# Side-chain replacements in a minibinder against PhoB

A tryptophan stands on a helix of PhoB, one turn from a tyrosine and near a loop that mixes nonpolar and acidic residues. This surface of the target, an OmpR-family phosphate regulon response regulator from Sphingobacteriaceae, is the site for a 64-residue minibinder. All structures and effects described here are computed predictions, and real binding may differ.

Target sequence: MKRTNILVIEDDHAIRDIVSYVLWSEGYDVLTCDTLEPLEQIAACRPELIVLDEWINAREGTMLCKEIKKIHQLARVPVIILSTASDIEQIALSCKADGFVHKPFDVDVLLAEIKKCLTKNADAISHQ

Starting binder: QFIKFMKEMQSGEGPAELVRIAQAILSNFRGLLAEVEQDPQEYGRLIRLLREAIAELEEYIAAN

Here is the predicted structure of the unmutated complex.
């Protein structure tokens, strides 16, 4: 059975590592990076979901989310924003992210958001 | 990288560099655990997972 490939983009060492551990323990294949990569490199990973921190090395990850949604190869890939911001829902809406999770996170909330986004995407593909 | 490192660590074989990487991860996890332990009702599962990972890292470091 093929494992779902999740890309985690987060520069905080502890958060990146623990998110990776949680997802790996749930049976996902996990790739990580700590920088805002060019879209070509992200597309080459063939991610089925992206967990993206709002801020990467003092740069806005929300700009990357907007660009991901514009690229044919990535536009259907769900993006979940991680943030400490009290207005995280507004931030996620502004960049057209598919979900959001507050940091520090409740593991069950993180996993439920991921499953929701993956289930919604699979239903959309199969709706023919 | 982290998942590949964890797999190599769990095999029980590794160079001295893996021990140093494990020590750095352990330090970061202990810091996060100290933060989230203050609210165990909110972060109970995260706390449990951090403690499990810390125990594995400690065991690896002690064995190598």
């Amino acid at each position: 059975m093929k494992r779902t490939n999740i890309l985690v983009i987060e520069d905080d060492h502890a958060i990146r590592d623990i998110v990776s551990y949680v997802l790996w323990s749930e049976g996902y294949d996990v790739l990580t990076c700590d920088t805002l990569e060019p879209l070509e490199q992200i597309a080459a990973c063939r991610p089925e979901l992206i967990v993206l921190d709002e801020w990467i090395n003092a740069r806005e990850g929300t700009m990357l989310c907007k660009e991901i949604k514009k690229i044919h190869q990535l536009a259907r890939v769900p993006v979940i924003i991680l943030s400490t911001a009290s207005d995280i829902e507004q931030i996620a809406l502004s960049c057209k992210a598919d979900g959001f999770v507050h940091k520090p996170f409740d593991v069950d909330v993180l996993l439920a958001e991921i499953k929701k986004c993956l289930t919604k995407n699979a239903d959309a593909i199969s709706h023919q | 990288q982290f998942i590949k490192f964890m797999k190599e660590m769990q095999s029980g074989e590794g160079p001295a560099e893996l021990v140093r990487i494990a020590q750095a991860i352990l330090s970061n996890f202990r810091g996060l655990l100290a933060e989230v332990e203050q609210d165990p009702q909110e972060y109970g599962r995260l706390i449990r997972l951090l403690r499990e990972a810390i125990a594995e890292l400690e065991e690896y470091i002690a064995a190598n």

In the starting model, the binder's first helix lies against target Y21 and W24, its second covers target A14 and I18, and its third reaches the loop around target F105. Each mutant is compared with the parent, the best design so far. Residues belong to the binder unless marked as the target's.

## L50R

L50R is predicted to diminish binding sharply. In the parent, L50 on the third helix rests against target I18, whereas the mutant cannot be placed reliably. A charged group probably fares poorly against this hydrocarbon side chain.

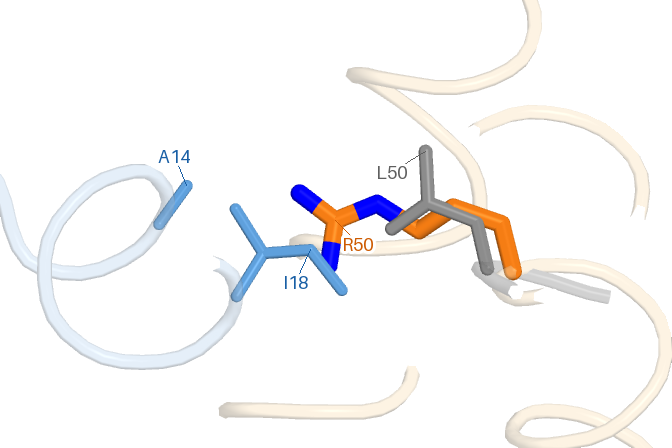
L50R overlaid on the parent's pose, with the old side chain gray, the new one orange, and target A14 and I18 blue. The close-ups each come from a single predicted structure, whose polar contacts are dashed; the text goes by what most predictions agree on, which may be fewer bonds.

## F29L

Predicted binding diminishes with F29L. The ring of F29, on the second helix, lies across target D17 and I18, and leucine may cover them less well. The mutant's position is too uncertain to confirm this.

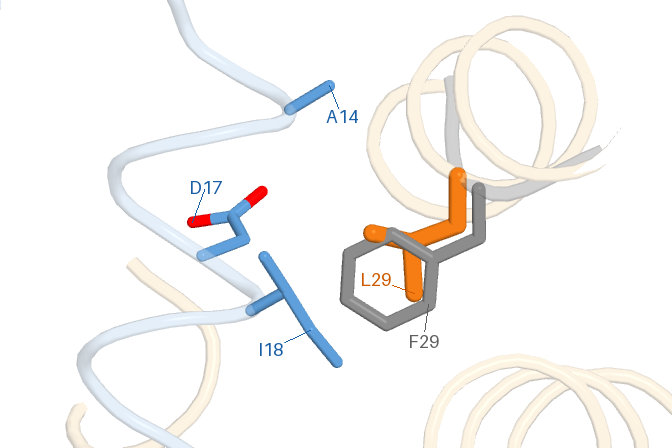
F29L beside target A14, D17 and I18.

## R45Y

R45Y is expected to diminish binding greatly. From the third helix, R45 forms salt bridges with target E26 and D108 and leans on target V107. Neutral tyrosine cannot pair with these charges, which may be why no dependable complex emerges.

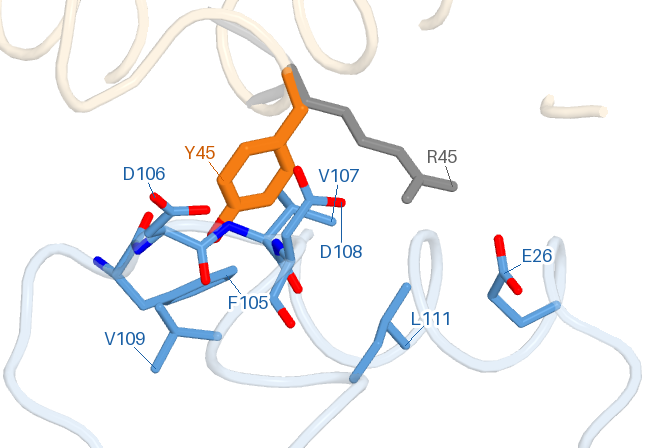
R45Y overlaid on the parent's pose, near target E26, V107 and D108.

## Q1M and F29A

Together, Q1M and F29A are predicted to boost binding, and both are carried forward. Q1 grazed target T32, while M1 brushes target Y21 and W24. A29 gives up the ring's contacts with target D17 and I18.

The binder also shifts. F5 now meets target S20 and Y21, and K4 takes over from I3 at target W24, while F2 leaves target D17 and L46 leaves target F105. The reseated first helix may explain the gain, but neither replacement can be credited alone.

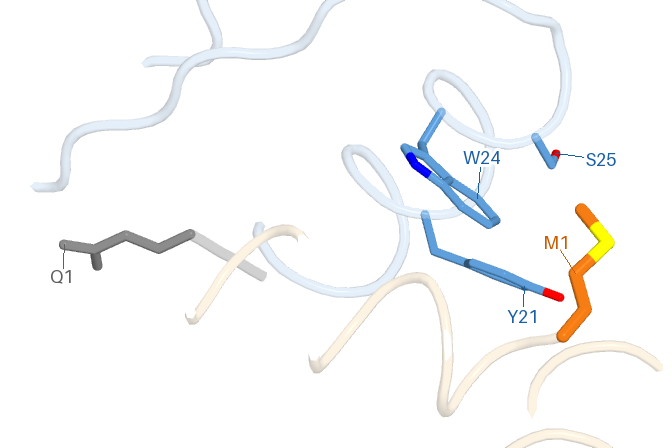
Q1M near target Y21, W24 and S25, with the old binder overlaid on the new pose.

## M1V, F2L, F5Y and I25F

The combination of M1V, F2L, F5Y and I25F diminishes predicted binding. V1 settles against target Y21 and W24, L2 stays on target Y21, Y5 adds a hydrogen bond to target S20, and F25 reaches target D17 and I18. Although L32 loses target A14, these mostly richer contacts do not explain the decline.

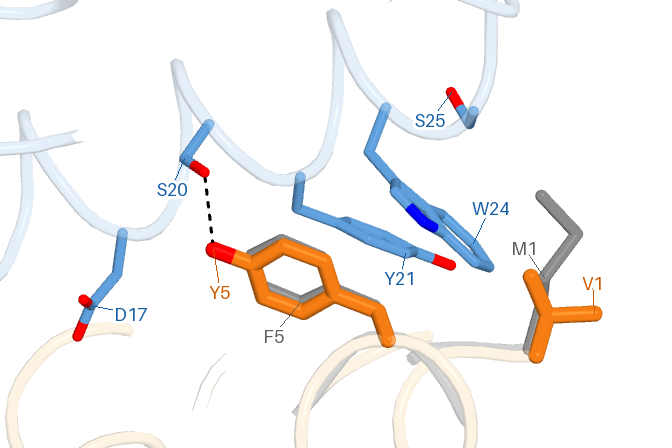
F5Y and M1V beside target S20, Y21 and W24.

## L49I

L49I is predicted to boost binding greatly, and this mutant becomes the parent. On the third helix, L49 only skimmed target I18, Y21, V22 and V107, but I49 sits firmly against target Y21 and V107. M1 also closes on target Y21, and L46 regains target F105. Isoleucine is the same size as leucine but branches nearer the backbone, so the benefit probably comes from shape.

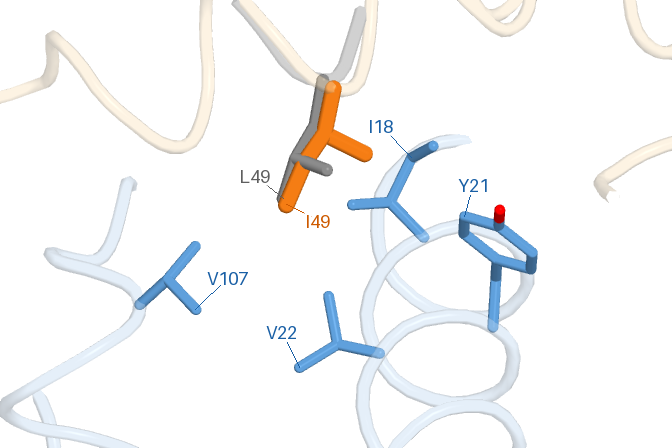
L49I among target I18, Y21, V22 and V107.

## F5Y, M9K, L32M and I49L

With F5Y, M9K, L32M and I49L, modelled binding diminishes steeply. Y5 hydrogen-bonds to target S20, K9 bonds to the backbone of target V30, and M32 adds contact with target I18, but L49 loses its hold on target V107. Undoing L49I is the likeliest cause, though the other replacements may contribute.

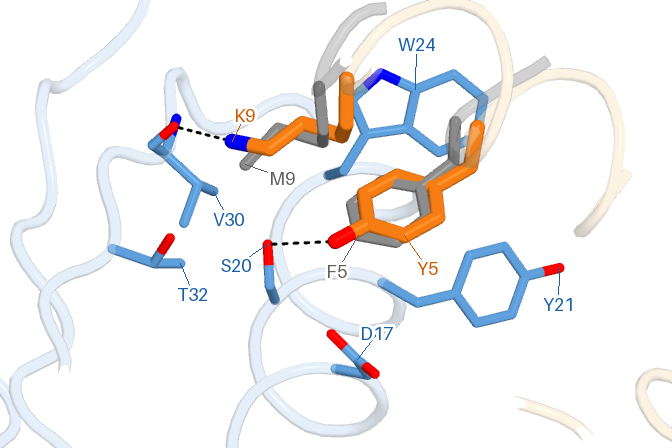
F5Y and M9K with target S20, Y21, W24 and V30.

## M1L and E35V

Pairing M1L with E35V is predicted to diminish binding severely. The parent's M1 lies against target Y21 and W24, and E35 on the second helix just reaches target P104. The mutant has no trustworthy placement, so the cause remains unresolved.

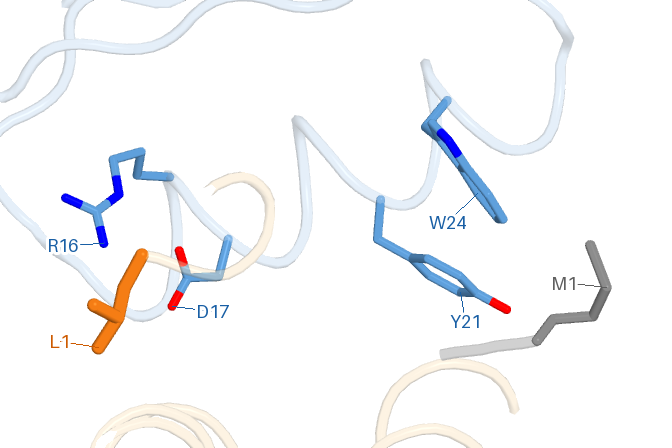
M1L overlaid on the parent's pose, near target Y21 and W24.

## E42K

E42K leaves predicted binding essentially unchanged and is not kept. Lysine might seem a better neighbour for acidic target D106, but both side chains make only glancing contact from this loop, where water probably screens their charges.

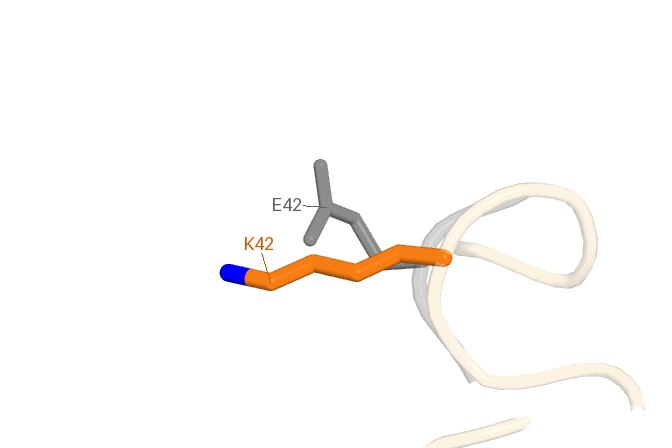
E42K, with no target residue near enough to be drawn.

## K4Y, F5N, E35Y and Y43L

The set K4Y, F5N, E35Y and Y43L greatly diminishes expected binding. In the parent, K4 touches target W24, F5 spans target S20, Y21 and W24, E35 grazes target P104, and Y43 covers target P104 and F105. Losing the rings at 5 and 43 is a plausible cause, but the mutant's contacts cannot be read with confidence.

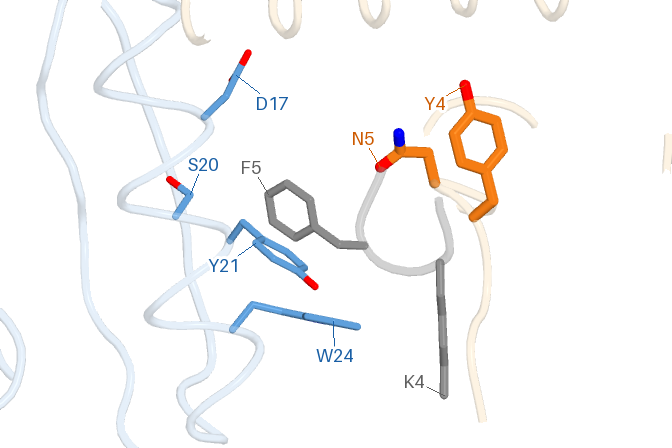
F5N and K4Y overlaid on the parent's pose, beside target S20, Y21 and W24.

## Q10N, A24S, A29F and A55T

Combining Q10N, A24S, A29F and A55T is predicted to boost binding, and all four pass into the parent. The restored F29 covers target A14, D17 and I18, and the backbone of F2 gains a hydrogen bond to target Y21. Positions 10, 24 and 55 have no lasting target contact before or after. The ring is therefore the most plausible contributor, although its effect is not isolated.

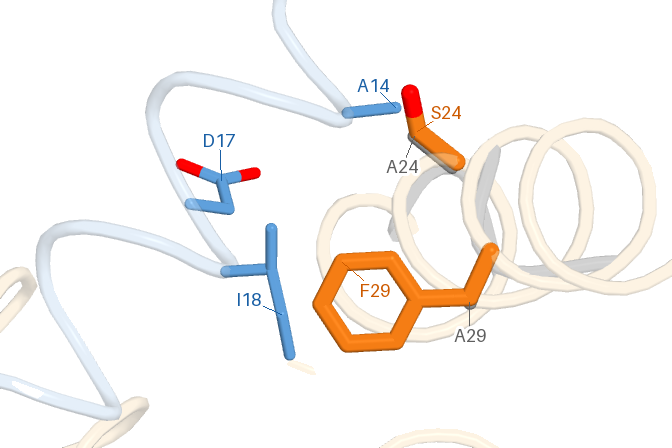
A29F and A24S with target A14, D17 and I18.

## M1R, E42K, R45N and L46N

Predicted binding diminishes sharply with M1R, E42K, R45N and L46N. R1 only brushes target Y21 and W24, and K42 remains marginal. N45 exchanges the salt bridges for hydrogen bonds to target D106 and D108. N46 bonds to the backbone of target F105 and V107, where leucine made nonpolar contact. The new bonds apparently fail to repay the lost charge pairing and packing.

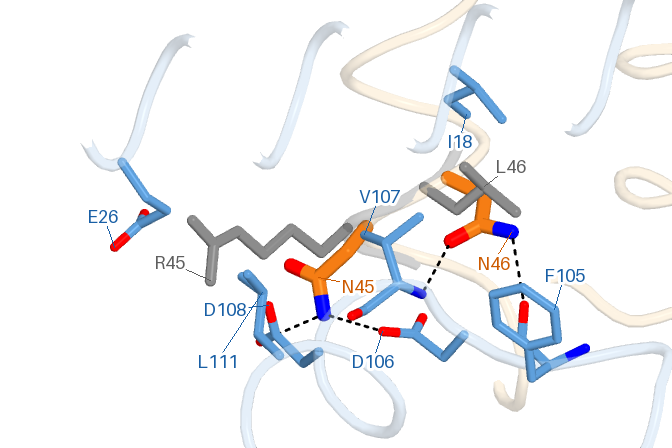
R45N and L46N among target E26, F105, D106, V107 and D108.

## F2M, N28D, F29P and Y43F

F2M, N28D, F29P and Y43F together are expected to diminish binding greatly. In the parent, F2 meets target Y21, N28 and F29 share target A14, and Y43 covers target P104 and F105. The mutant finds no convincing position. Proline, which lacks a backbone amide hydrogen, may disrupt the second helix, but the blame cannot be apportioned.

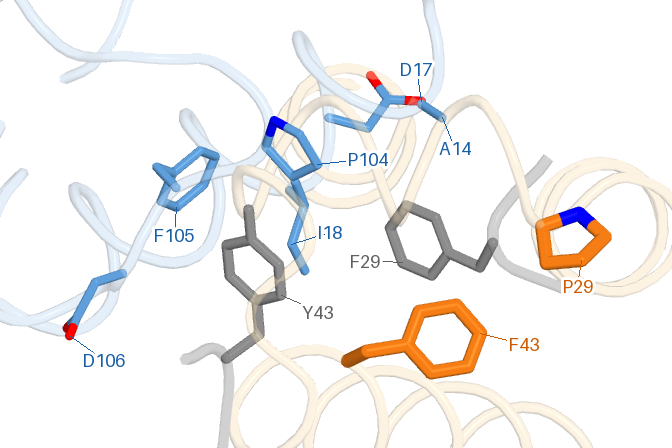
F29P and Y43F overlaid on the parent's pose, near target A14, I18, P104 and F105.

## E8D

E8D makes little difference to predicted binding, so the parent stands. On the first helix, E8 lies against target W24 and hydrogen-bonds to it, whereas the shorter aspartate hardly reaches. That bond seems to be worth little, perhaps because water can substitute.

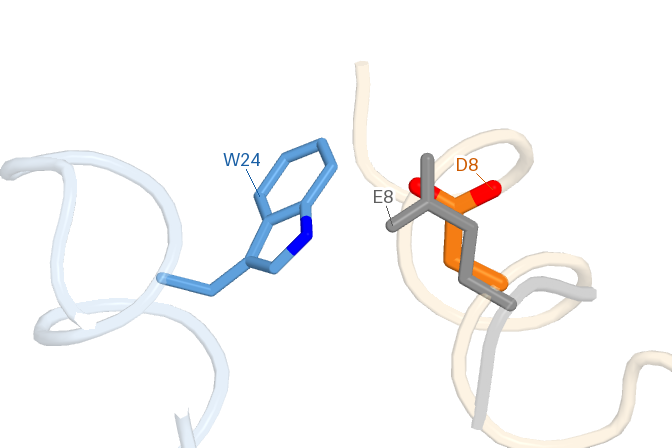
E8D beside target W24.

## F5V and Y43M

F5V with Y43M is predicted to diminish binding strongly. V5 keeps target Y21 and W24 but loses target S20. Nearby, M1 and K4 slip off target W24, and F2 loses its backbone hydrogen bond. M43 retains target P104 and F105 and adds target D106. Aromatic rings may fit these surfaces better, though either replacement could be responsible.

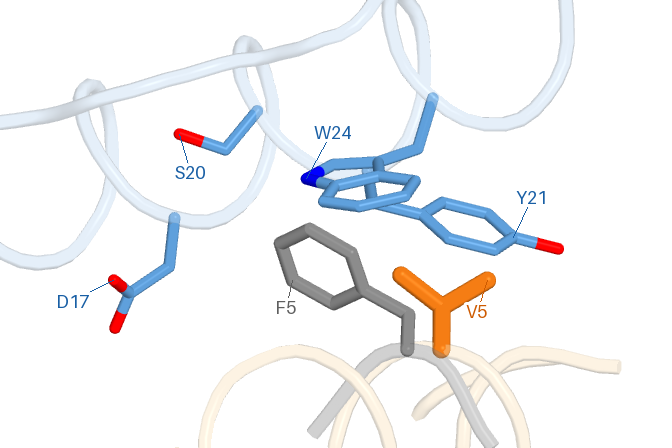
F5V beside target S20, Y21 and W24.

## M1I and R45Q

Modelled binding diminishes greatly with M1I and R45Q. I1 has a looser hold than methionine on target Y21 and W24. Q45 makes hydrogen bonds with target D106 and D108 but no salt bridges, and L46 loses target F105 and V107. Despite the accompanying replacement, the result fits a need for positive charge at 45.

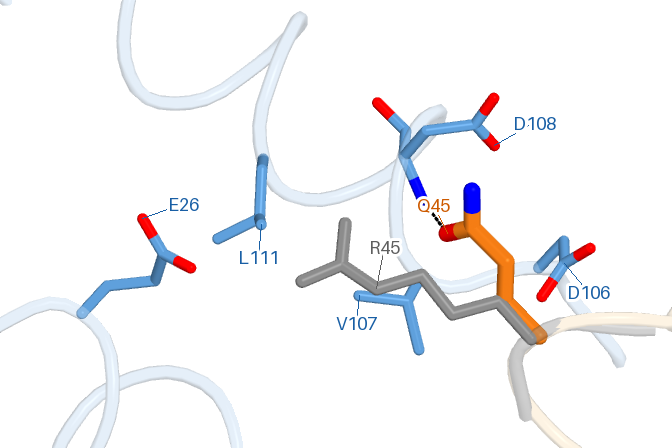
R45Q near target E26, D106, V107 and D108.

## L46N

On its own, L46N is predicted to diminish binding severely. Leucine nestles among target I18, F105 and V107. Asparagine leaves target I18 and hydrogen-bonds to the backbone of the other two, while L32 loses target I15 and V36 loses target P104. Stripping water from an amide in this nonpolar patch probably costs more than the bonds return.

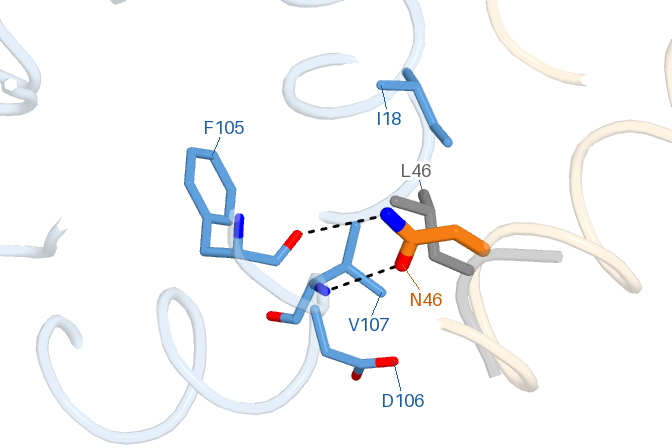
L46N among target I18, F105, D106 and V107.

## M9E

Predicted binding holds about level with M9E, which is not retained. M9 skims target V30 and T32, and E9 skims only the former, suggesting a peripheral position. M1 also loses its packing against target Y21 and W24 without evident cost.

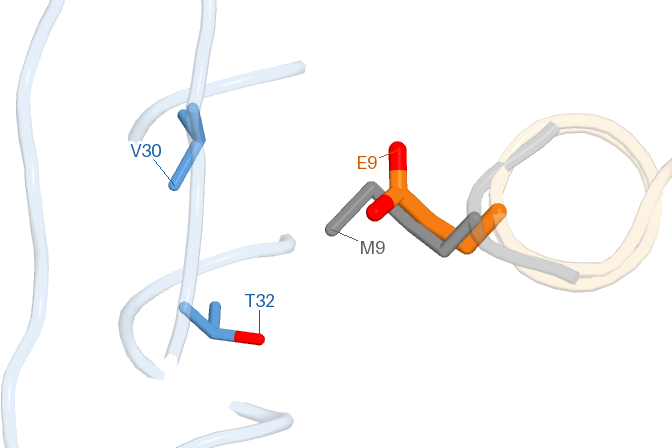
M9E near target V30 and T32.

## N28F and E35N

N28F with E35N is expected to diminish binding. On the second helix, F28 keeps target A14 and adds target H13, while N35 loses a faint contact with target P104. These modest differences offer no clear explanation.

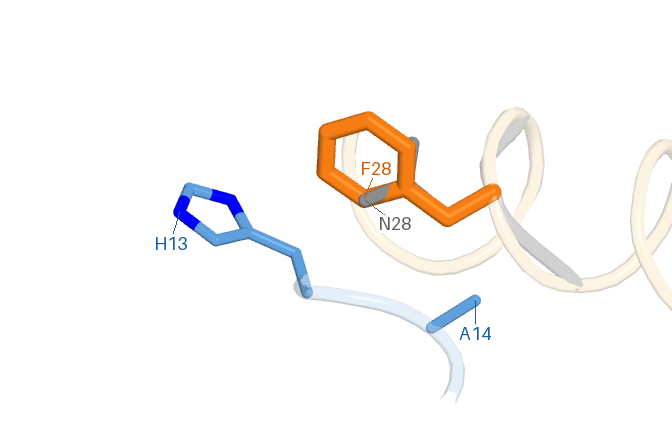
N28F beside target H13 and A14.

## The resulting design: Q1M, Q10N, A24S, L49I and A55T

The best design is the parent formed by adding Q10N, A24S, A29F and A55T. It retains Q1M and L49I, and position 29 is phenylalanine again. Relative to the start, its replacements are predicted to boost binding greatly, and its interface is modelled with confidence.

Final binder: MFIKFMKEMNSGEGPAELVRIAQSILSNFRGLLAEVEQDPQEYGRLIRILREAITELEEYIAAN

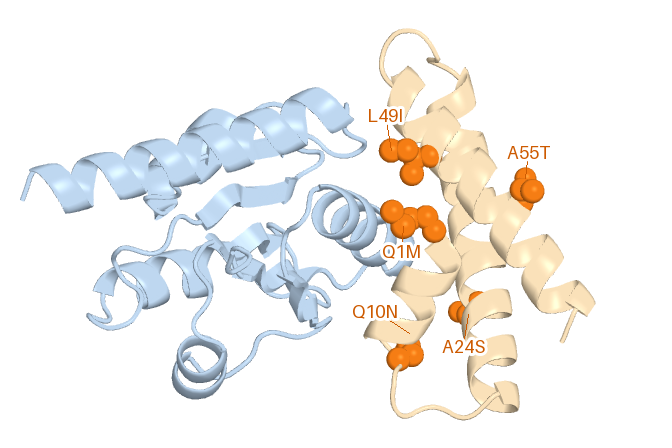
The final complex, with the target pale blue, the binder pale orange, and side chains that differ from the start as orange spheres.

## What PhoB asks of a binder

The predictions favor a nonpolar core bordered by a positive charge. The clearest evidence concerns the third helix: leucine at 46 against target I18, F105 and V107, isoleucine at 49 against target Y21 and V107, leucine at 50 against target I18, and arginine at 45 to pair with target E26 and D108.

With less certainty, they favor phenylalanine at 5 against target S20, Y21 and W24, tyrosine at 43 over target P104 and F105, and methionine at 1. Phenylalanine at 29 suits target D17 and I18 better than leucine does, although one improved design carries alanine there.

The predictions argue against polar or charged groups at 46 and 50, neutral residues at 45, and probably proline in the second helix. The single replacements at peripheral positions 8, 9 and 42 change little, and extra hydrogen bonds appear to be a poor exchange for close nonpolar packing or salt bridges.